Engineer: The surface this binder covers is a spread of strands and loops, where aromatic and aliphatic side chains lie among charged ones. It belongs to a WG repeat-containing protein from Campylobacter, possibly a single domain of it.

The target sequence is: MNPEIIKLGDFKEGLIIIRMGNNYGFMNENDEIVIEPIYEEVLEFSENLAGFKLNGRWGFIDKNGNRLVEAKYDVVSNFNRGLSRVVLNNKCGLINTNDKVVAKLIYDWIDDFSEGFAIIILNEKYGFIDENGNQLVDPKFDYASSFNNGLAEVKLNGEYGLLDRNGNFYSRT

The starting minibinder, 80 residues long, is: MTLDELKEEVIITAKRVYKKFVDKHAEGKLSADDFEEVFFAYKSFLDQIKKAKDKDTVKAVLEEILKLDEKMEEKFKELQ

The two are predicted to dock like this:
């Protein structure tokens, strides 16, 4: 007797998550299974890729079910702007859609990109990296906001200020 | 306290909670599934705080952060 197929959430990029028993896969808008429910967990499709969990590890599949990134990460995030925040051995980094490391897996956290930079956290300090994984400044701020209109609000040694996209700090006082 | 100052404090709180449970997971004191929950929740908290337009929304996110913290502390005790 086959378990009932349950649709979960909404269609994203033409596919919806399905569950059969304790396994996850994807179905198209014509009620056809496109990716067989064999995964322990899946993420919704984003930028033509979806995260999958198999044997306790995460990788990525395309819309045809091809494993473009084999299951090897502790956890992954959806692709955005061609990059995925991934965790391995409790350290955060960035990979591209070809599973090439763009930002080394050394960070405590990497936020989403805004105006070409992402906030990073390393050893309790905030900093920024660009989309190539290059640090704009050494992580040194007590707090940082995302870039908006060319400037990011930052806090350095208790003092609020602004950081520009060239790494120049301007004290508010 | 301004909205931006409140956001900063709640983001720092979220970071502290996230780091605590990353460390507990690295020590084998939190399951992989519970760590995944913490990871995805942390991302969601940051997104909600960023988008928030008033203090009440940010305070609601803080309540959810503290609920996650309590939930995971109970799970940590169960693994002891």
């Amino acid at each position: 007797m086959n378990p009932e197929i349950i649709k979960l959430g909404d269609f994203k990029e033409g596919l919806i998550i399905i569950r059969m028993g304790n396994n996850y896969g994807f179905m198209n808008e014509n009620d056809e299974i496109v990716i067989e429910p064999i995964y322990e967990e899946v993420l919704e499709f984003s930028e033509n890729l979806a995260g999958f969990k198999l044997n306790g590890r995460w990788g990525f599949i395309d819309k045809n079910g091809n494993r473009l990134v084999e299951a090897k990460y502790d956890v992954v995030s959806n692709f955005n702007r061609g990059l995925s925040r991934v965790v391995l051995n409790n350290k955060c980094g960035l990979i591209n859609t070809n599973d090439k490391v763009v930002a080394k897996l050394i960070y405590d956290w990497i936020d989403d990109f805004s105006e070409g930079f992402a906030i990073i956290i390393l050893n309790e300090k905030y900093g920024f990296i660009d989309e190539n994984g290059n640090q704009l400044v050494d992580p040194k701020f007590d707090y940082a906001s995302s870039f908006n209109n060319g400037l990011a609000e930052v806090k350095l040694n208790g003092e609020y200020g602004l950081l520009d996209r060239n790494g120049n700090f301007y004290s508010r006082t | 306290m301004t909205l931006d100052e409140l956001k900063e404090e709640v983001i720092i709180t979220a970071k502290r909670v996230y780091k605590k449970f990353v460390d507990k997971h690295a020590e084998g004191k939190l399951s992989a599934d519970d760590f995944e929950e913490v990871f995805f929740a942390y991302k969601s908290f940051l997104d909600q705080i960023k988008k928030a337009k008033d203090k009440d929304t940010v305070k609601a996110v803080l309540e959810e952060i503290l609920k996650l913290d309590e939930k995971m502390e109970e799970k940590f005790k169960e693994l002891q």

How do they meet?

Analyst: The structures here are computed, so every effect on binding is a prediction rather than a measurement. The binder's first helix runs from target Y143 and Y160 past W109 to the N90 loop. Its second helix covers target K53, W58, V75, R85 and V87, and also reaches W109. Each design makes one swap in the baseline, meaning the best design so far, and is judged against it.

Engineer: What does I12R do in the first helix?

Analyst: It brings a large predicted loss. Binder I12 rests against target Y143, whereas the arginine finds no lasting partner and the binder sits differently. A charged group probably makes a poor substitute for nonpolar contact with that ring. I12 stays.

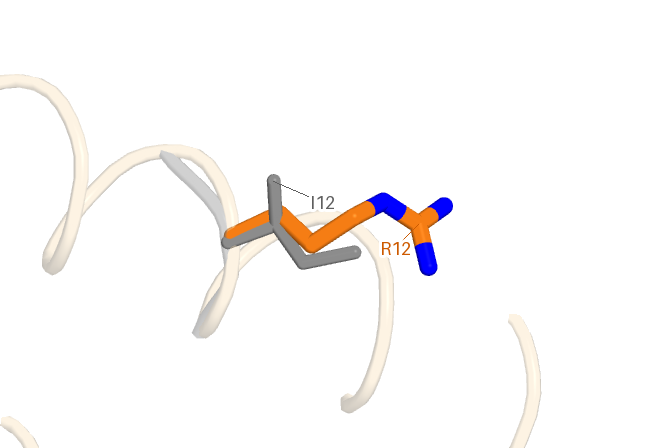
I12R with the old binder laid onto the new pose, the old side chain gray and the new one orange; target residues, blue in close-ups, are too distant to be drawn. Here and below, any dashes link polar atoms that lie close in one sampled model; the discussion ignores those that don't recur across predictions.

Engineer: And I11L, next door?

Analyst: That is a predicted gain. Both side chains lie against target Y143, but with leucine, binder K15 adds a hydrogen bond to the backbone of target E124, and binder K19 meets target D108. Moving the side chain's branch point may let the helix settle better. L11 joins the baseline.

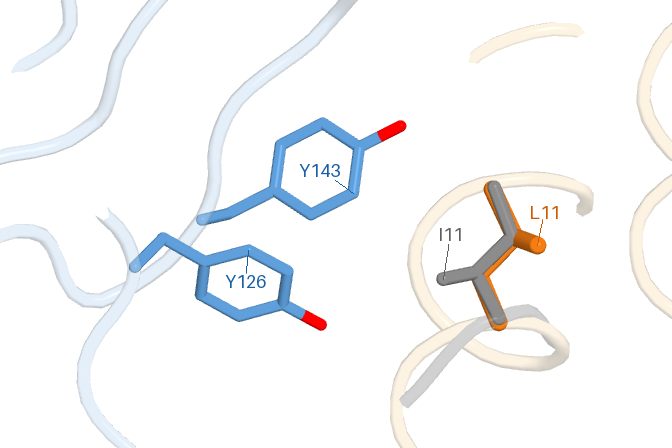
I11L beside target Y126 and Y143.

Engineer: How does V22Y fare, further along that helix?

Analyst: The predicted loss is large. Valine only grazes target N90, while tyrosine hydrogen bonds to its backbone and presses against N90 and D108. Other contacts appear too, though binder F35 leaves target V87. The contacts don't readily explain so large a drop. V22 is kept.

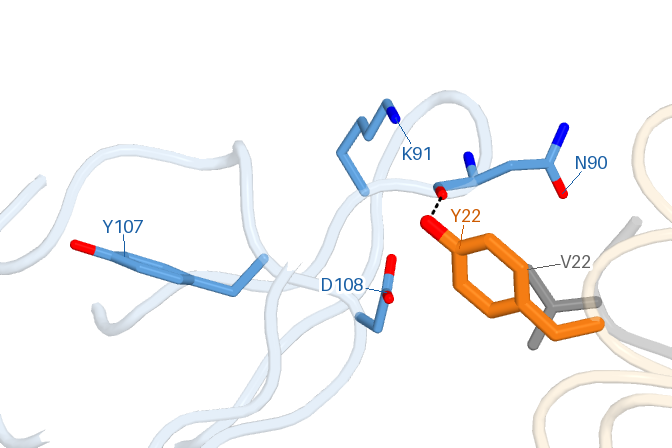
V22Y with target N90, K91, Y107 and D108.

Engineer: What about K43L in the second helix?

Analyst: It gives a predicted loss. Binder K43 touches target W109 and R85, and forms a salt bridge with D112 despite sitting near R85's like charge. Leucine keeps only W109, and binder E8 and L11 lose contacts too. Removing the repulsion apparently isn't enough when no polar partnership replaces the bridge.

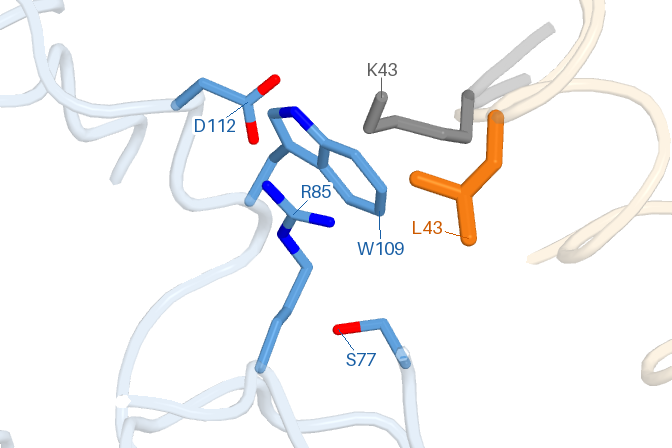
K43L among target S77, R85, W109 and D112.

Engineer: What happens with D33E, near the start of the second helix?

Analyst: A loss is predicted. Binder D33 forms a salt bridge with target K53, but glutamate holds no consistent contact. The charge is identical, so the extra methylene probably puts the carboxylate out of position. The baseline keeps D33.

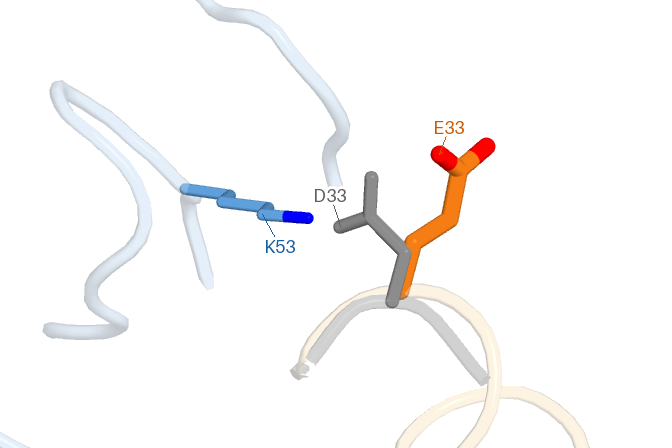
D33E near target K53.

Engineer: Back on the first helix, how does Y18F compare?

Analyst: It comes out as a large predicted loss. Binder Y18 leans on target W109, and with phenylalanine the binder cannot be placed reliably. Only the hydroxyl is removed, which suggests it matters, although the baseline's contact with W109 doesn't show why. Y18 remains.

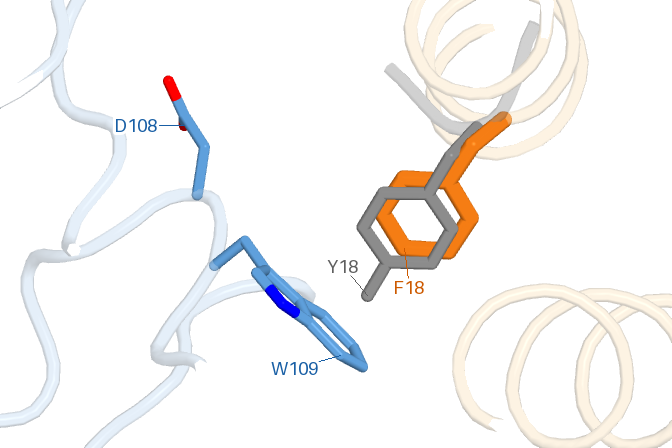
Y18F next to target D108 and W109.

Engineer: What comes of K43E in the second helix?

Analyst: A predicted gain, and E43 is carried forward with L11. Glutamate gives up lysine's bridge to target D112, but forms a salt bridge with R85 and a hydrogen bond to S77 while still touching W109. Turning repulsion from R85 into attraction seems to outweigh the contacts lost at binder E8, K15 and K19. Leucine could offer no such attraction.

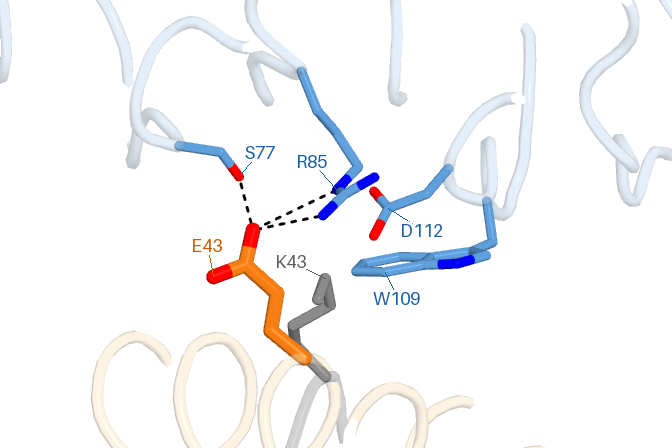
K43E with target S77, R85, W109 and D112.

Engineer: And F39L, one turn earlier?

Analyst: This design shows a large predicted loss. Binder F39 nestles among target V75, R85, V87 and W109, and with leucine no dependable binding arrangement emerges. Leucine is hydrophobic too, but probably lacks the breadth and flat face to fill that space.

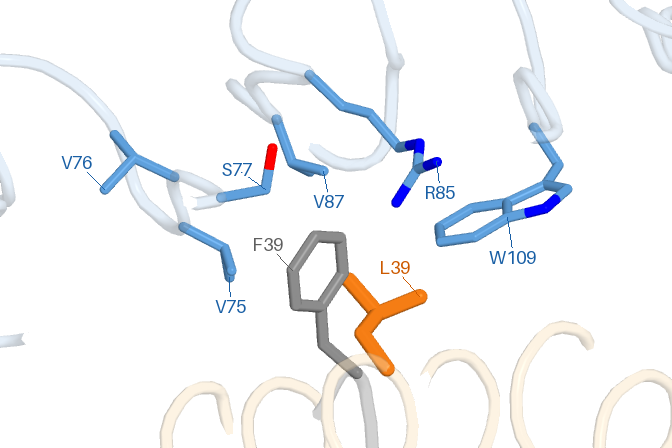
F39L amid target V75, R85, V87 and W109.

Engineer: What does I12M do in the first helix?

Analyst: Predicted binding is about the same. Methionine preserves isoleucine's contact with target Y143 and extends to Y126, without evident benefit. Set beside the arginine result, this suggests the position favors nonpolar character but allows some variety of shape. The baseline retains I12.

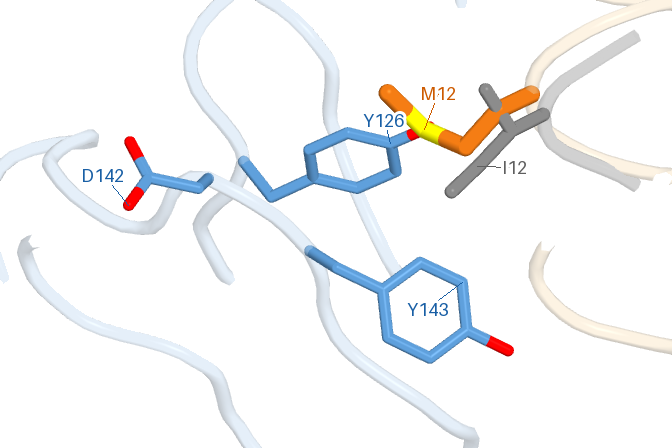
I12M beside target Y126, D142 and Y143.

Engineer: How about E36Y in the second helix?

Analyst: The prediction is a large loss. Binder E36 makes a salt bridge with target K53, hydrogen bonds to W58 and lies against V75. The tyrosine design has no trustworthy placement. A bulky neutral ring presumably cannot reproduce the carboxylate's pairing with both lysine and tryptophan, so E36 stays.

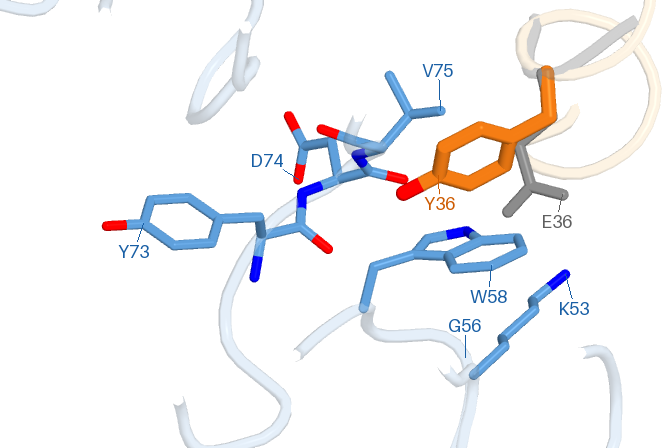
E36Y laid onto the earlier design's pose, with target K53, W58, D74 and V75.

Engineer: What is the result of F39Y on the same helix?

Analyst: There is no clear predicted change. Like phenylalanine, tyrosine sits against target V75, V87 and W109, and it adds hydrogen bonds to S77 and R85. These may only repay the cost of taking a hydroxyl out of water. With leucine faring so much worse, the aromatic ring looks like the important feature. F39 is retained.

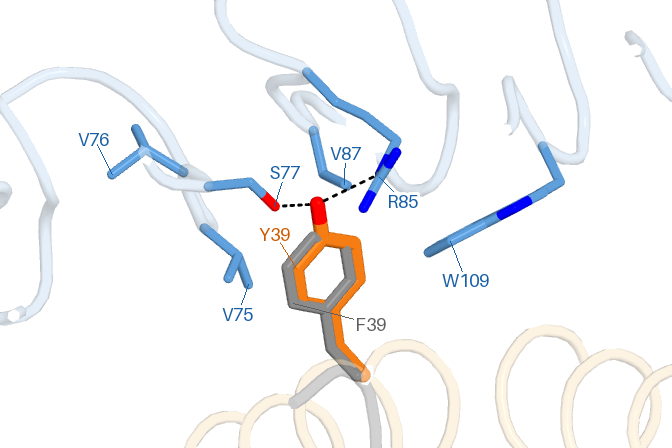
F39Y surrounded by target V75, S77, R85, V87 and W109.

Engineer: And L46M, further down the second helix?

Analyst: That swap leads to a predicted loss. Binder L46 rests on target W109, while methionine merely brushes D111. The baseline's salt bridge from binder K50 to target D111 also disappears. The flexible, unbranched chain may cover the tryptophan less well.

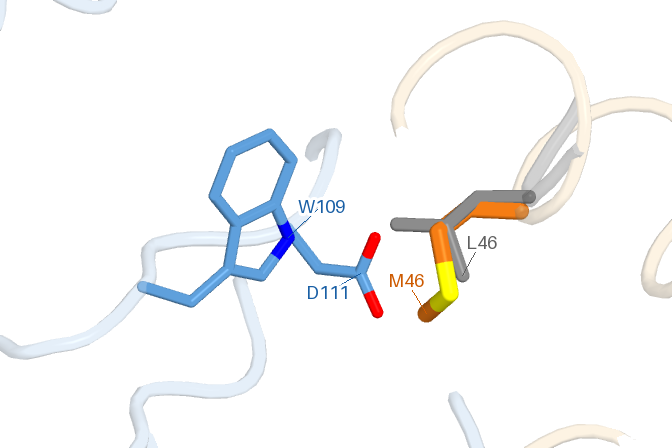
L46M near target W109 and D111.

Engineer: Where does D33R, early in that helix, come out?

Analyst: At a large predicted loss. Aspartate pairs with target K53, and with arginine the binder's position becomes uncertain. Facing a lysine with another positive charge is a likely cause. Together with D33E, this suggests that both charge and length matter here.

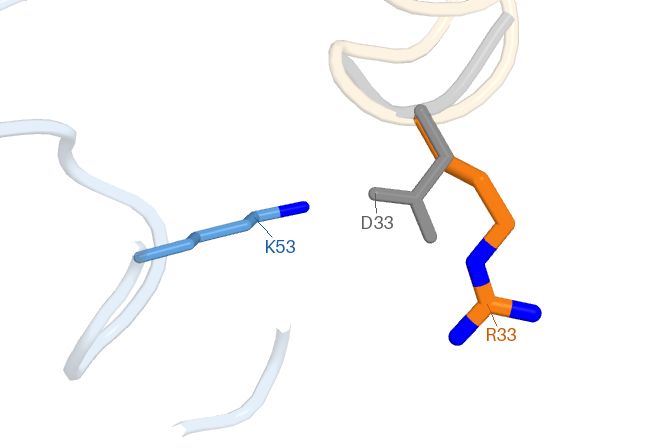
D33R laid onto the earlier design's pose, with target K53.

Engineer: What about F40R, in the middle of the second helix?

Analyst: The prediction stays roughly level. Binder F40 covers target L43, W58 and V75, whereas arginine hydrogen bonds to the backbone of V76. Elsewhere, binder E8 regains its bridge to target K155, binder K50 switches from target D111 to D112, and binder E36 loses some packing. These exchanges may cancel out, and the baseline keeps F40.

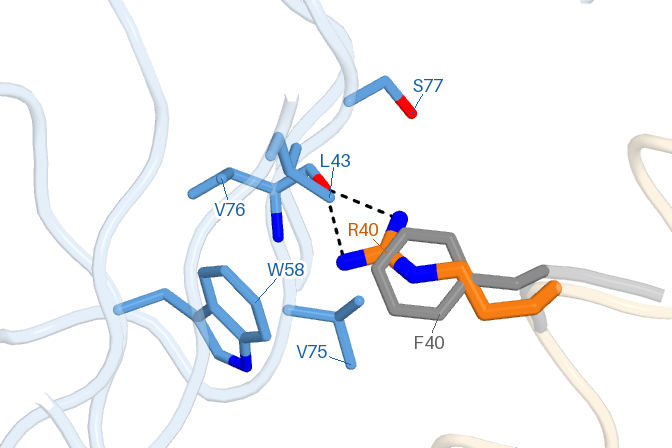
F40R with target L43, W58, V75 and V76.

Engineer: How does E43H do, a turn further on?

Analyst: It produces a large predicted loss. Histidine still touches target W109 and hydrogen bonds to D112, but lacks glutamate's links to R85 and S77. Of the side chains tried here, only glutamate complements the charge of R85, which probably explains its lead. E43 stays.

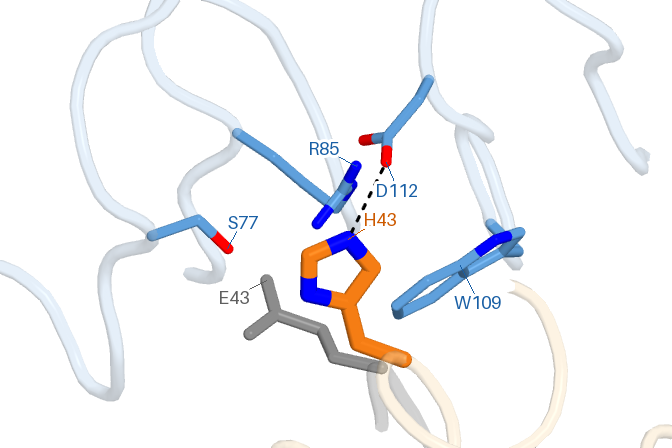
E43H among target S77, R85, W109 and D112.

Engineer: And L46I on that helix?

Analyst: Neither a gain nor a loss is predicted. Isoleucine keeps leucine's contact with target W109, and binder K50 picks up a hydrogen bond to target S146. Both branched residues reach the tryptophan where methionine does not, which supports that contact being useful. L46 remains in the baseline.

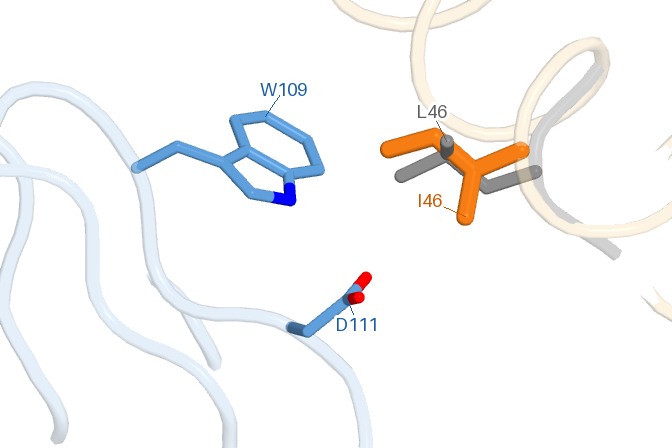
L46I beside target W109 and D111.

Engineer: What does K15F do, midway along the first helix?

Analyst: It yields a predicted gain. Binder K15 lies against target I121 and Y126, while phenylalanine keeps I121 and trades Y126 for D108 and W109. Binder E8 also recovers its bridge to target K155, and binder K19 its contact with target D108. The ring plausibly extends the nonpolar cluster around W109. F15 enters the baseline alongside L11 and E43.

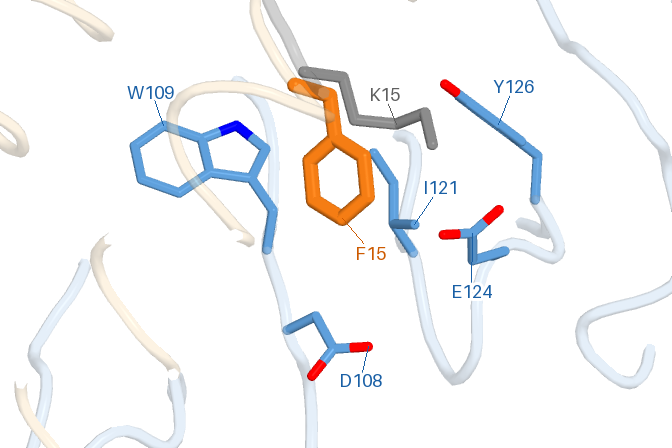
K15F with target D108, W109, I121, E124 and Y126.

Engineer: What about H25T, near the end of the first helix?

Analyst: Predicted binding is essentially unchanged. Binder H25 hydrogen bonds to target N90, which threonine scarcely reaches, and a salt bridge appears between binder R16 and target E124. Either the hydrogen bond contributes little or the bridge makes up for it. H25 is kept.

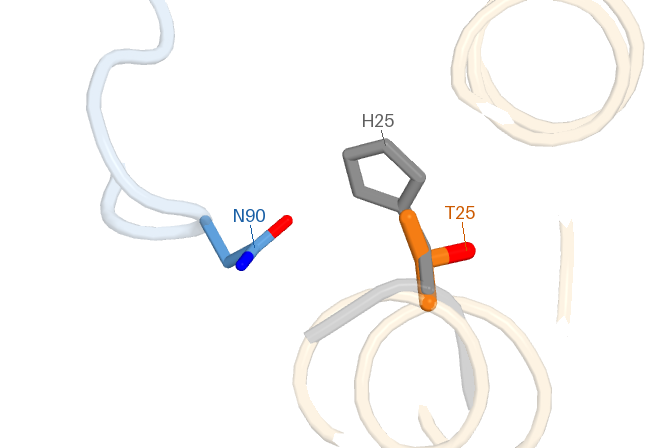
H25T next to target N90.

Engineer: Which design is best overall?

Analyst: The one combining I11L, K43E and K15F. It shows a large predicted gain over the start, and its interface is modelled with confidence.

Its sequence is: MTLDELKEEVLITAFRVYKKFVDKHAEGKLSADDFEEVFFAYESFLDQIKKAKDKDTVKAVLEEILKLDEKMEEKFKELQ

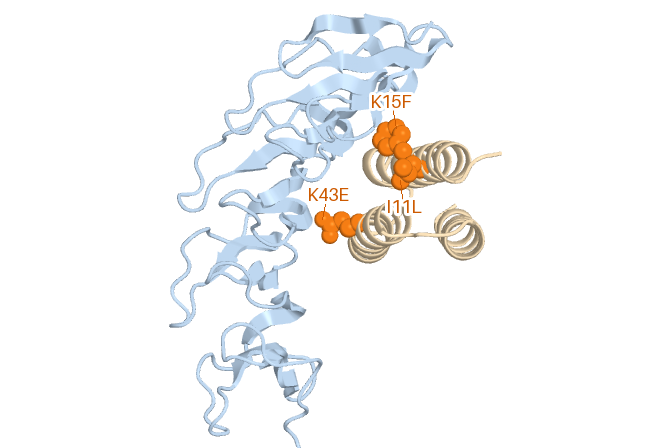
The whole final complex, with the target pale blue, the binder pale orange and the side chains changed by I11L, K15F and K43E as orange spheres.

Engineer: So what does this target want from a binder?

Analyst: The predictions favor enclosing target W109 from both helices, using binder F15, Y18, F39, Y42 and L46. Binder position 39 calls for an aromatic ring, either phenylalanine or tyrosine. Position 15 does better with phenylalanine than lysine, 18 prefers tyrosine to phenylalanine, and 46 suits leucine or isoleucine. Over target Y143, the preference is for nonpolar residues: leucine at binder position 11, and isoleucine or methionine at 12.

They also favor acids facing the target's basic residues. Binder E43 pairs with target R85 and S77, binder E36 with target K53 and W58, and the shorter binder D33 with target K53. Binder positions 25 and 40 look more tolerant, though each rests on a single alternative.

On the binder, the predictions argue against arginine at 12 or 33, a longer acid at 33, tyrosine at 22 or 36, leucine at 39, methionine at 46, and giving up the acid at 43. Extra contacts alone are a poor guide, since V22Y and F39Y both add hydrogen bonds without a predicted gain. The favored side chains match the shape and charge of the surface directly opposite them.